# Nanobody variants against a Terrabacteria spore coat protein

The starting design is a 120-residue nanobody (VHH) modelled with its CDR loops against strands and loops of a spore coat protein from the Terrabacteria group.

Target sequence: MCEKSNNTNECSCLHDLLKEIIRLQKQDNSCCNEDGCDKPYLGPTPSLVCYNTRPLNFYNCQTGALWSIEYTYNGNTSTSTVFRCENLDDCCCTCRILIDNGNNDYTATNQFFTINLNCVSAIKCQPDAYVEIC

Starting design: QGQLVESGGGLVQPGGSLRLSCADAGSSGFRRAVGWYRQAPGKERELVARINAVGKLNYADFVKGRFTISRDNAKSTLYLQMNSLKPEDTAMYYCAKPLFDEDGNPYDYWGQGTRVTVSA

Numbering is sequential along each chain rather than by an antibody scheme, and residues are the binder's unless marked as the target's. In CDR1, R32 and A33 meet target E132. In CDR2, R50, K56 and N58 make polar contacts along target N101 to T107, while A53 and V54 rest on target Y130. CDR3 lays F100 across target A108 to N110 and sets P106 and D108 against target Y73 and N74.

All structures are computed models, and all binding outcomes are predictions drawn from them, not measurements. Each design is made from, and compared with, the incumbent, the best design so far.

## Design 1: F100W and P106W

With F100W and P106W, the predicted association with the target seems to deteriorate. In the incumbent, F100 lies against target A108, T109, N110 and C134, and P106 against target Y73 and T109. The variant has no reliable pose. The tryptophans may be too bulky, but their effects cannot be separated.

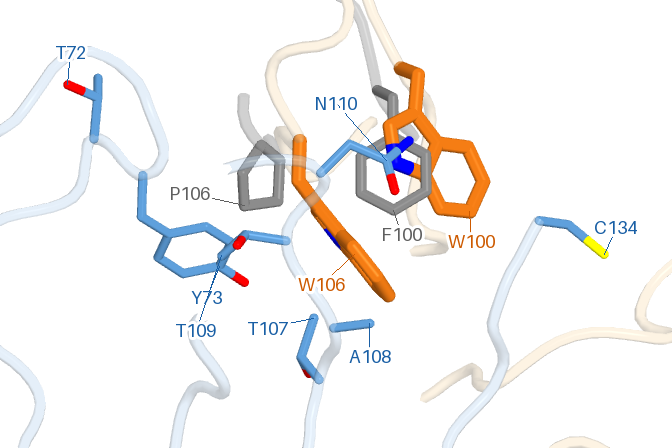
F100W and P106W overlaid on the incumbent's pose, with old side chains gray, new ones orange, and target residues, including Y73, T109 and C134, blue. Throughout, dashed lines are the polar contacts of just the one model drawn; the text counts only contacts that most of the models share.

## Design 2: P106Y

In the P106Y variant, predicted recognition of the target is poorer than in the incumbent. Besides its packing, P106 shares a backbone hydrogen bond with target N74. The tyrosine variant cannot be placed with confidence. Proline restricts the backbone, so replacing it may loosen the loop as well as crowd the site.

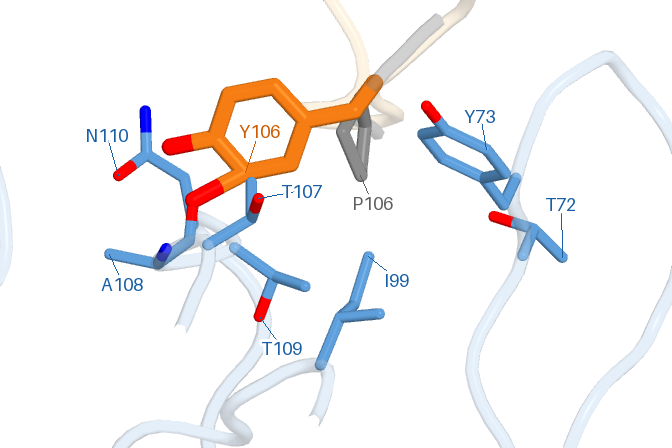
P106Y beside target Y73, T107 and T109.

## Design 3: V54L

V54L may render the binder less potent than the incumbent in predicted binding. V54 nestles against target C50 and Y130, whereas the leucine's position is uncertain. Both side chains are hydrophobic, which suggests that length or shape is the problem.

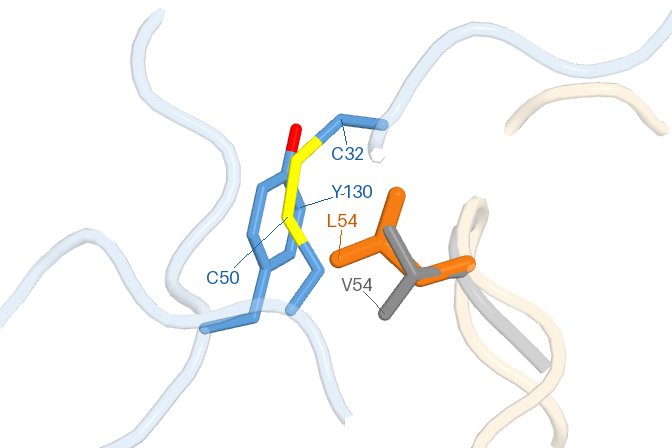
V54L overlaid on the incumbent's pose, near target C32, C50 and Y130.

## Design 4: F100Y

Once F100Y is made, the modelled interaction with the target is strengthened. The ring still covers target A108, T109 and N110, leaves target C134 and adds a hydrogen bond to the backbone of target A108. Elsewhere, the Y59 backbone gains a hydrogen bond to target N103. The new hydroxyl plausibly helps by finding a polar partner while most of the packing survives. This design becomes the incumbent.

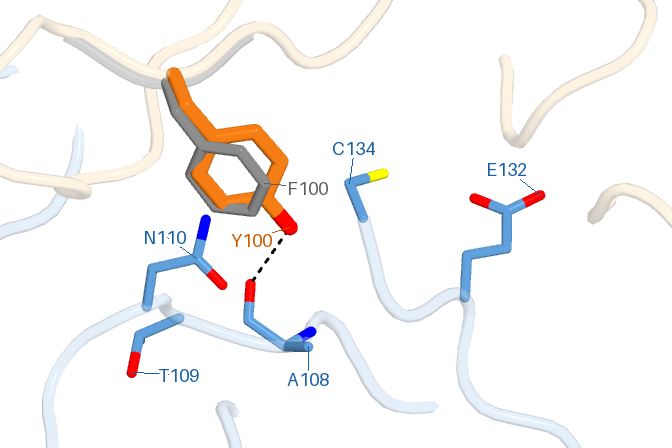
F100Y beside target A108, T109, N110 and C134.

## Design 5: Y100F and D108T

With Y100F and D108T, the computed association seems to deteriorate sharply. Y100F removes the hydroxyl just added, and D108T replaces a carboxylate that hydrogen-bonds to target Y73 and N74. No dependable pose emerges. Threonine is probably a poor substitute for those bonds, though the reversion may also contribute.

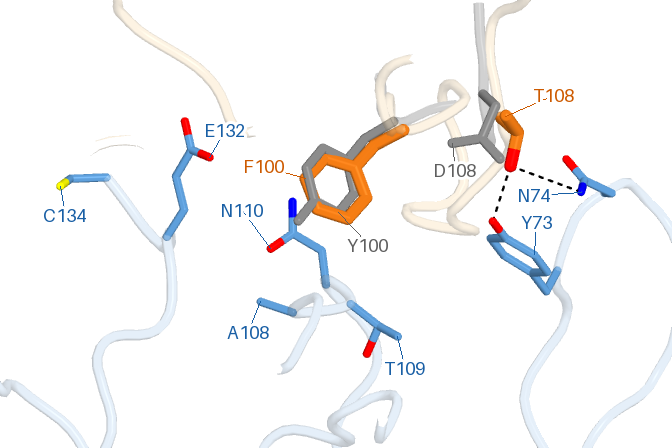
Y100F and D108T with target Y73, N74 and A108.

## Design 6: R50Y and G104A

In the R50Y and G104A variant, predicted recognition is far poorer than in the incumbent. R50 forms a salt bridge with target D105 and a hydrogen bond to target T107, while G104 pairs backbone to backbone with target N110. The new contacts are unresolved, so the lost charge, the added methyl group or both could be responsible.

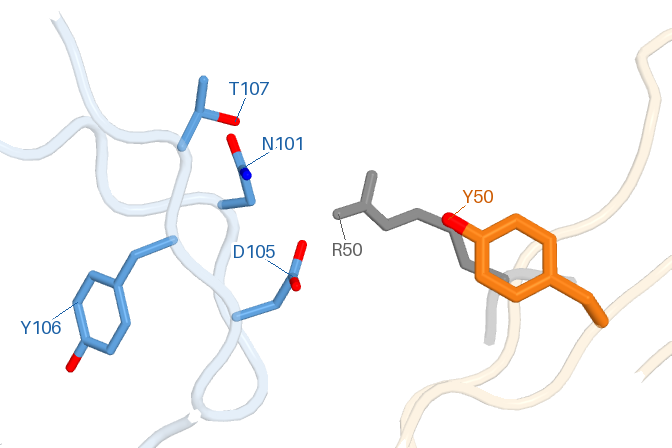
R50Y near target N101, D105 and T107.

## Design 7: R32Y and N52K

R32Y and N52K may render the binder much less potent in modelled binding. In the incumbent, R32 only grazes target E132 and C134, and N52 target Y130 and E132. The variant has no trustworthy pose, and such faint contacts do not explain so large a loss.

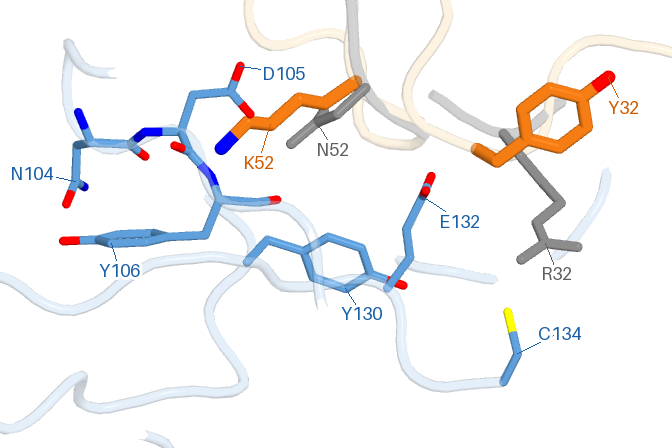
R32Y and N52K overlaid on the incumbent's pose, near target Y130, E132 and C134.

## Design 8: R50L

Once R50L is made, the predicted interaction is severely undermined. The variant's pose is uncertain, but leucine can supply neither the salt bridge to target D105 nor the hydrogen bond to target T107. This mutation stands alone, so it shows that R50 matters, probably through its charge and reach.

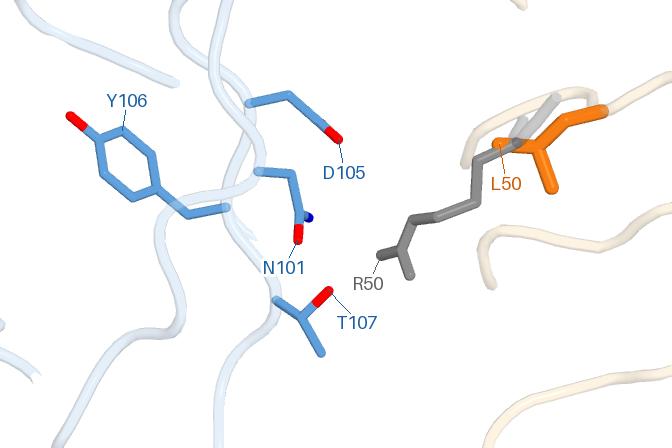
R50L beside target D105 and T107.

## Design 9: V34A and D103Q

With V34A and D103Q, the predicted association seems to improve. Position 34 has no stable target contact before or after. D103 only brushes target N110 and Q111, and Q103 makes no lasting contact, although R32 now settles against target E132. The contacts leave the gain largely unexplained, and an indirect effect on loop shape is possible. Both mutations join the incumbent.

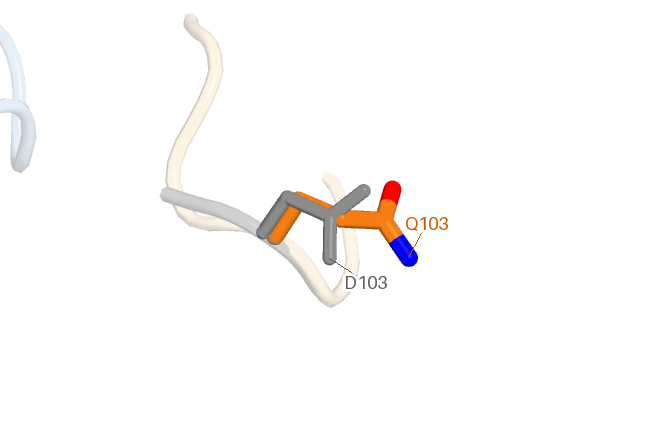
D103Q, with no target residue close enough to be drawn.

## Design 10: N58D and D108Q

In the N58D and D108Q variant, computed recognition is much poorer than in the incumbent. N58 hydrogen-bonds to target N103 and D105 and to the backbone of target N101 and G102. Aspartate lacks the amide's donor group and may repel target D105, while glutamine at 108 may be too long for target Y73 and N74. Neither mutation is isolated, and no reliable pose supports either explanation.

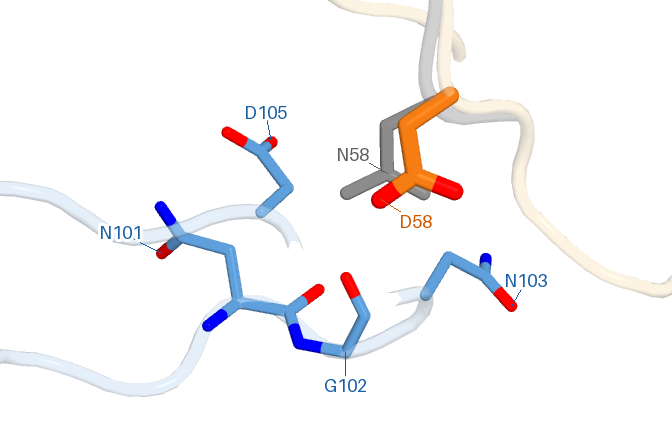
N58D overlaid on the incumbent's pose, among target N101, G102, N103 and D105.

## Design 11: G104T

G104T may render the binder far less potent than the incumbent in predicted binding. The backbone hydrogen bond with target N110 fades to a glancing contact. Y100 also loses its hold on target A108, and R32 its packing against target E132. The spread of these losses suggests that a branched side chain distorts a loop shape that glycine allows.

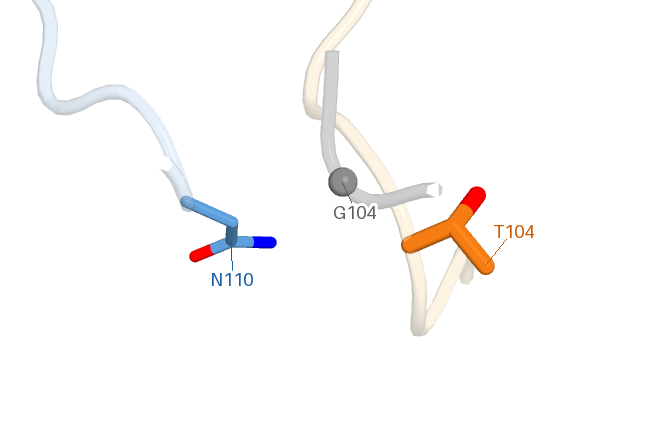
G104T beside target N110.

## Design 12: P98L and Y100F

Once P98L and Y100F are made, the modelled interaction is strengthened. P98 has no consistent target contact, but L98 leans on target E132. F100 gives up the tyrosine's contacts with target A108 to N110 and lies against target E132 and C134. R50 adds packing against target D105. The backbone bond to target N110 passes from G104 to Q103, and N105 loses target T72 and Q111.

The new packing may outweigh the lost bonds, since even glutamate offers a nonpolar stem, but neither mutation can be credited alone. Both are carried forward.

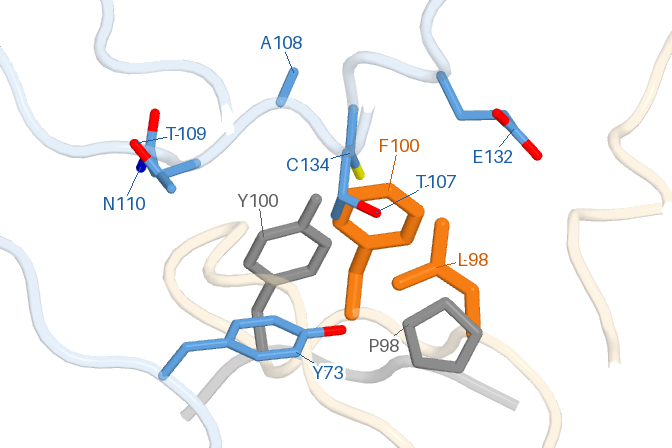
P98L and Y100F with target A108, E132 and C134.

## Design 13: R32H and D108N

With R32H and D108N, the predicted association seems to deteriorate greatly. Either residue at 32 merely skims target E132. N108 keeps the backbone hydrogen bond to target N74 but loses the aspartate's side-chain bonds and packing with target Y73 and N74. The pose shifts, and R50 loses its packing against target D105. This hints at a need for the carboxylate, although R32H may contribute.

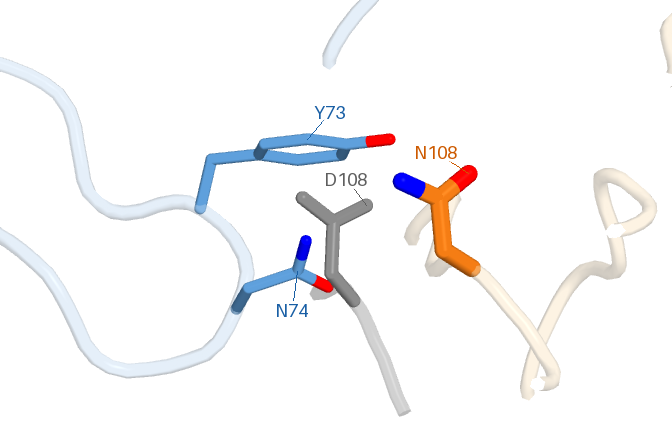
D108N beside target Y73 and N74.

## Design 14: R50S and L98T

In the R50S and L98T variant, modelled recognition is far poorer than in the incumbent. The complex cannot be posed confidently. Serine is uncharged and probably too short to reach target D105, consistent with R50L, and threonine may cover target E132 less well than leucine.

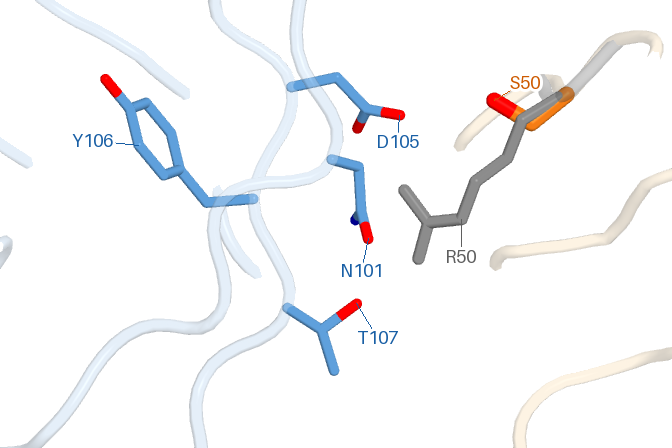
R50S overlaid on the incumbent's pose, near target N101, D105 and T107.

## Design 15: V54F

V54F may render the binder much less potent in computed binding. V54 now sits among target C32, C50 and Y130, and the phenylalanine variant finds no convincing pose. Together with V54L, this suggests a hydrophobic patch with little room beyond a valine.

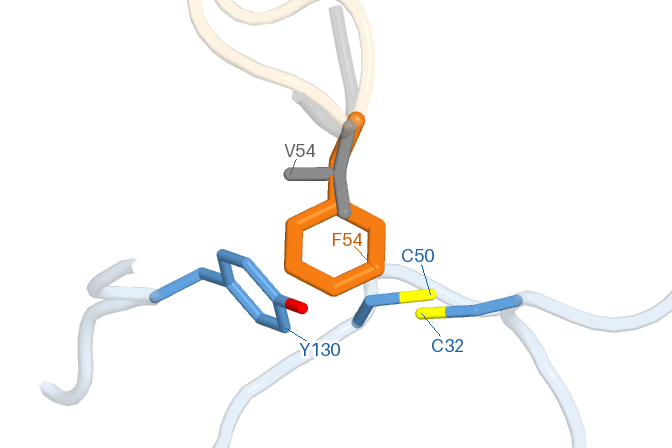
V54F overlaid on the incumbent's pose, against target C32, C50 and Y130.

## Design 16: K56G and F100Y

Once K56G and F100Y are made, the predicted interaction is undermined. G56 loses the lysine's hydrogen bond to the backbone of target N103. Y100 regains its bond to target A108 but leaves target E132 and C134. L98 and P106 pick up target T107, while target D105 loses packing from R50 and a hydrogen bond from N58. F100Y helps in design 4, so either K56G outweighs it here or its value depends on its neighbours.

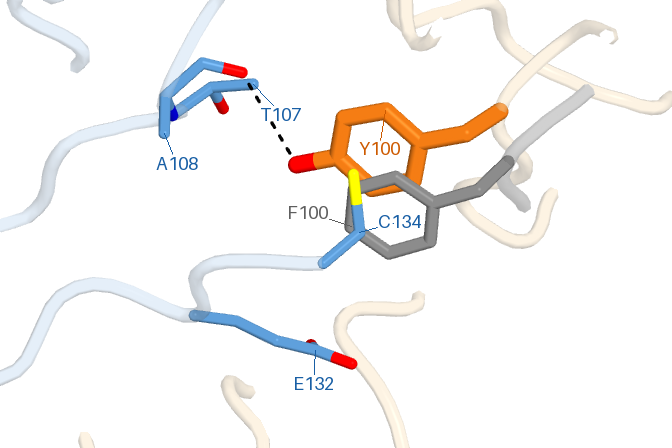
F100Y with target T107, A108, E132 and C134.

## Design 17: Y59K and L98K

With Y59K and L98K, the modelled association seems to deteriorate sharply. K98 forms a salt bridge with target E132, but the packing of L98 and F100 on that residue is gone. K59 loses the backbone hydrogen bond to target N103, and R50 its packing against target D105. The new charge pair apparently cannot repay these losses, whichever mutation causes more harm.

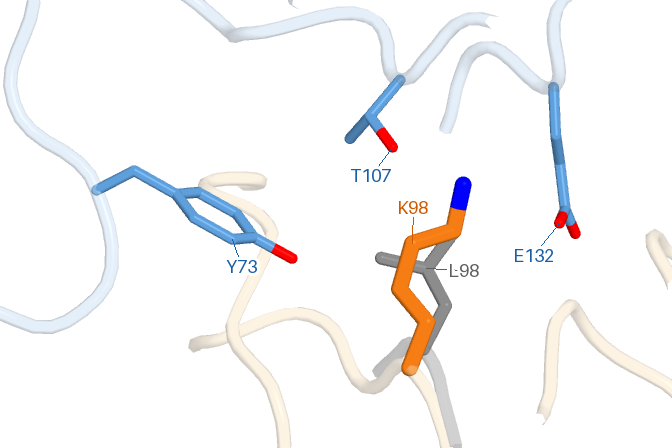
L98K near target Y73, T107 and E132.

## Design 18: K56D

In the K56D variant, predicted recognition is poorer than in the incumbent. K56 hydrogen-bonds to the backbone of target N103, whereas D56 makes no persistent contact. Aspartate, like glycine, lacks lysine's reach and side-chain donor, which probably accounts for the loss.

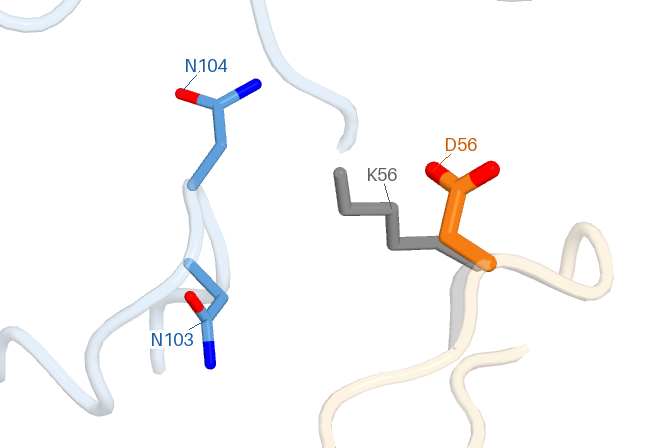
K56D near target N103 and N104.

## The final design: V34A, P98L and D103Q

Design 12 is the best overall. It carries V34A, P98L and D103Q, with position 100 back at phenylalanine. Its predicted binding is far better than that of the start, and its interface is modelled with confidence.

Final sequence: QGQLVESGGGLVQPGGSLRLSCADAGSSGFRRAAGWYRQAPGKERELVARINAVGKLNYADFVKGRFTISRDNAKSTLYLQMNSLKPEDTAMYYCAKLLFDEQGNPYDYWGQGTRVTVSA

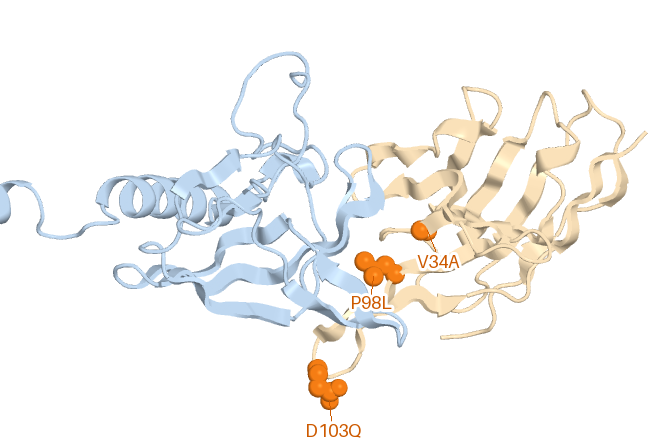
The whole final complex, with the target pale blue, the binder pale orange and the side chains that differ from the start as orange spheres.

## What this target wants from a binder

In CDR2, the predictions favor polar side chains facing target N101 to T107: arginine at 50 for target D105, a long donor such as lysine at 56 and, less certainly, asparagine at 58. They also favor a compact hydrophobic residue at 54, against target C32, C50 and Y130.

In CDR3, they favor glycine at 104 and proline at 106. Paired mutations also support aspartate at 108 for target Y73 and N74, and L98 together with F100 over target E132 and C134. Tyrosine is preferred at 100 in the starting background, so that position is best judged in context.

The predictions argue against enlarging 54, 104 or 106, removing the positive charge at 50 or 56, and replacing D108. They also caution against adding a salt bridge or hydrogen bond when several established contacts are lost along the way.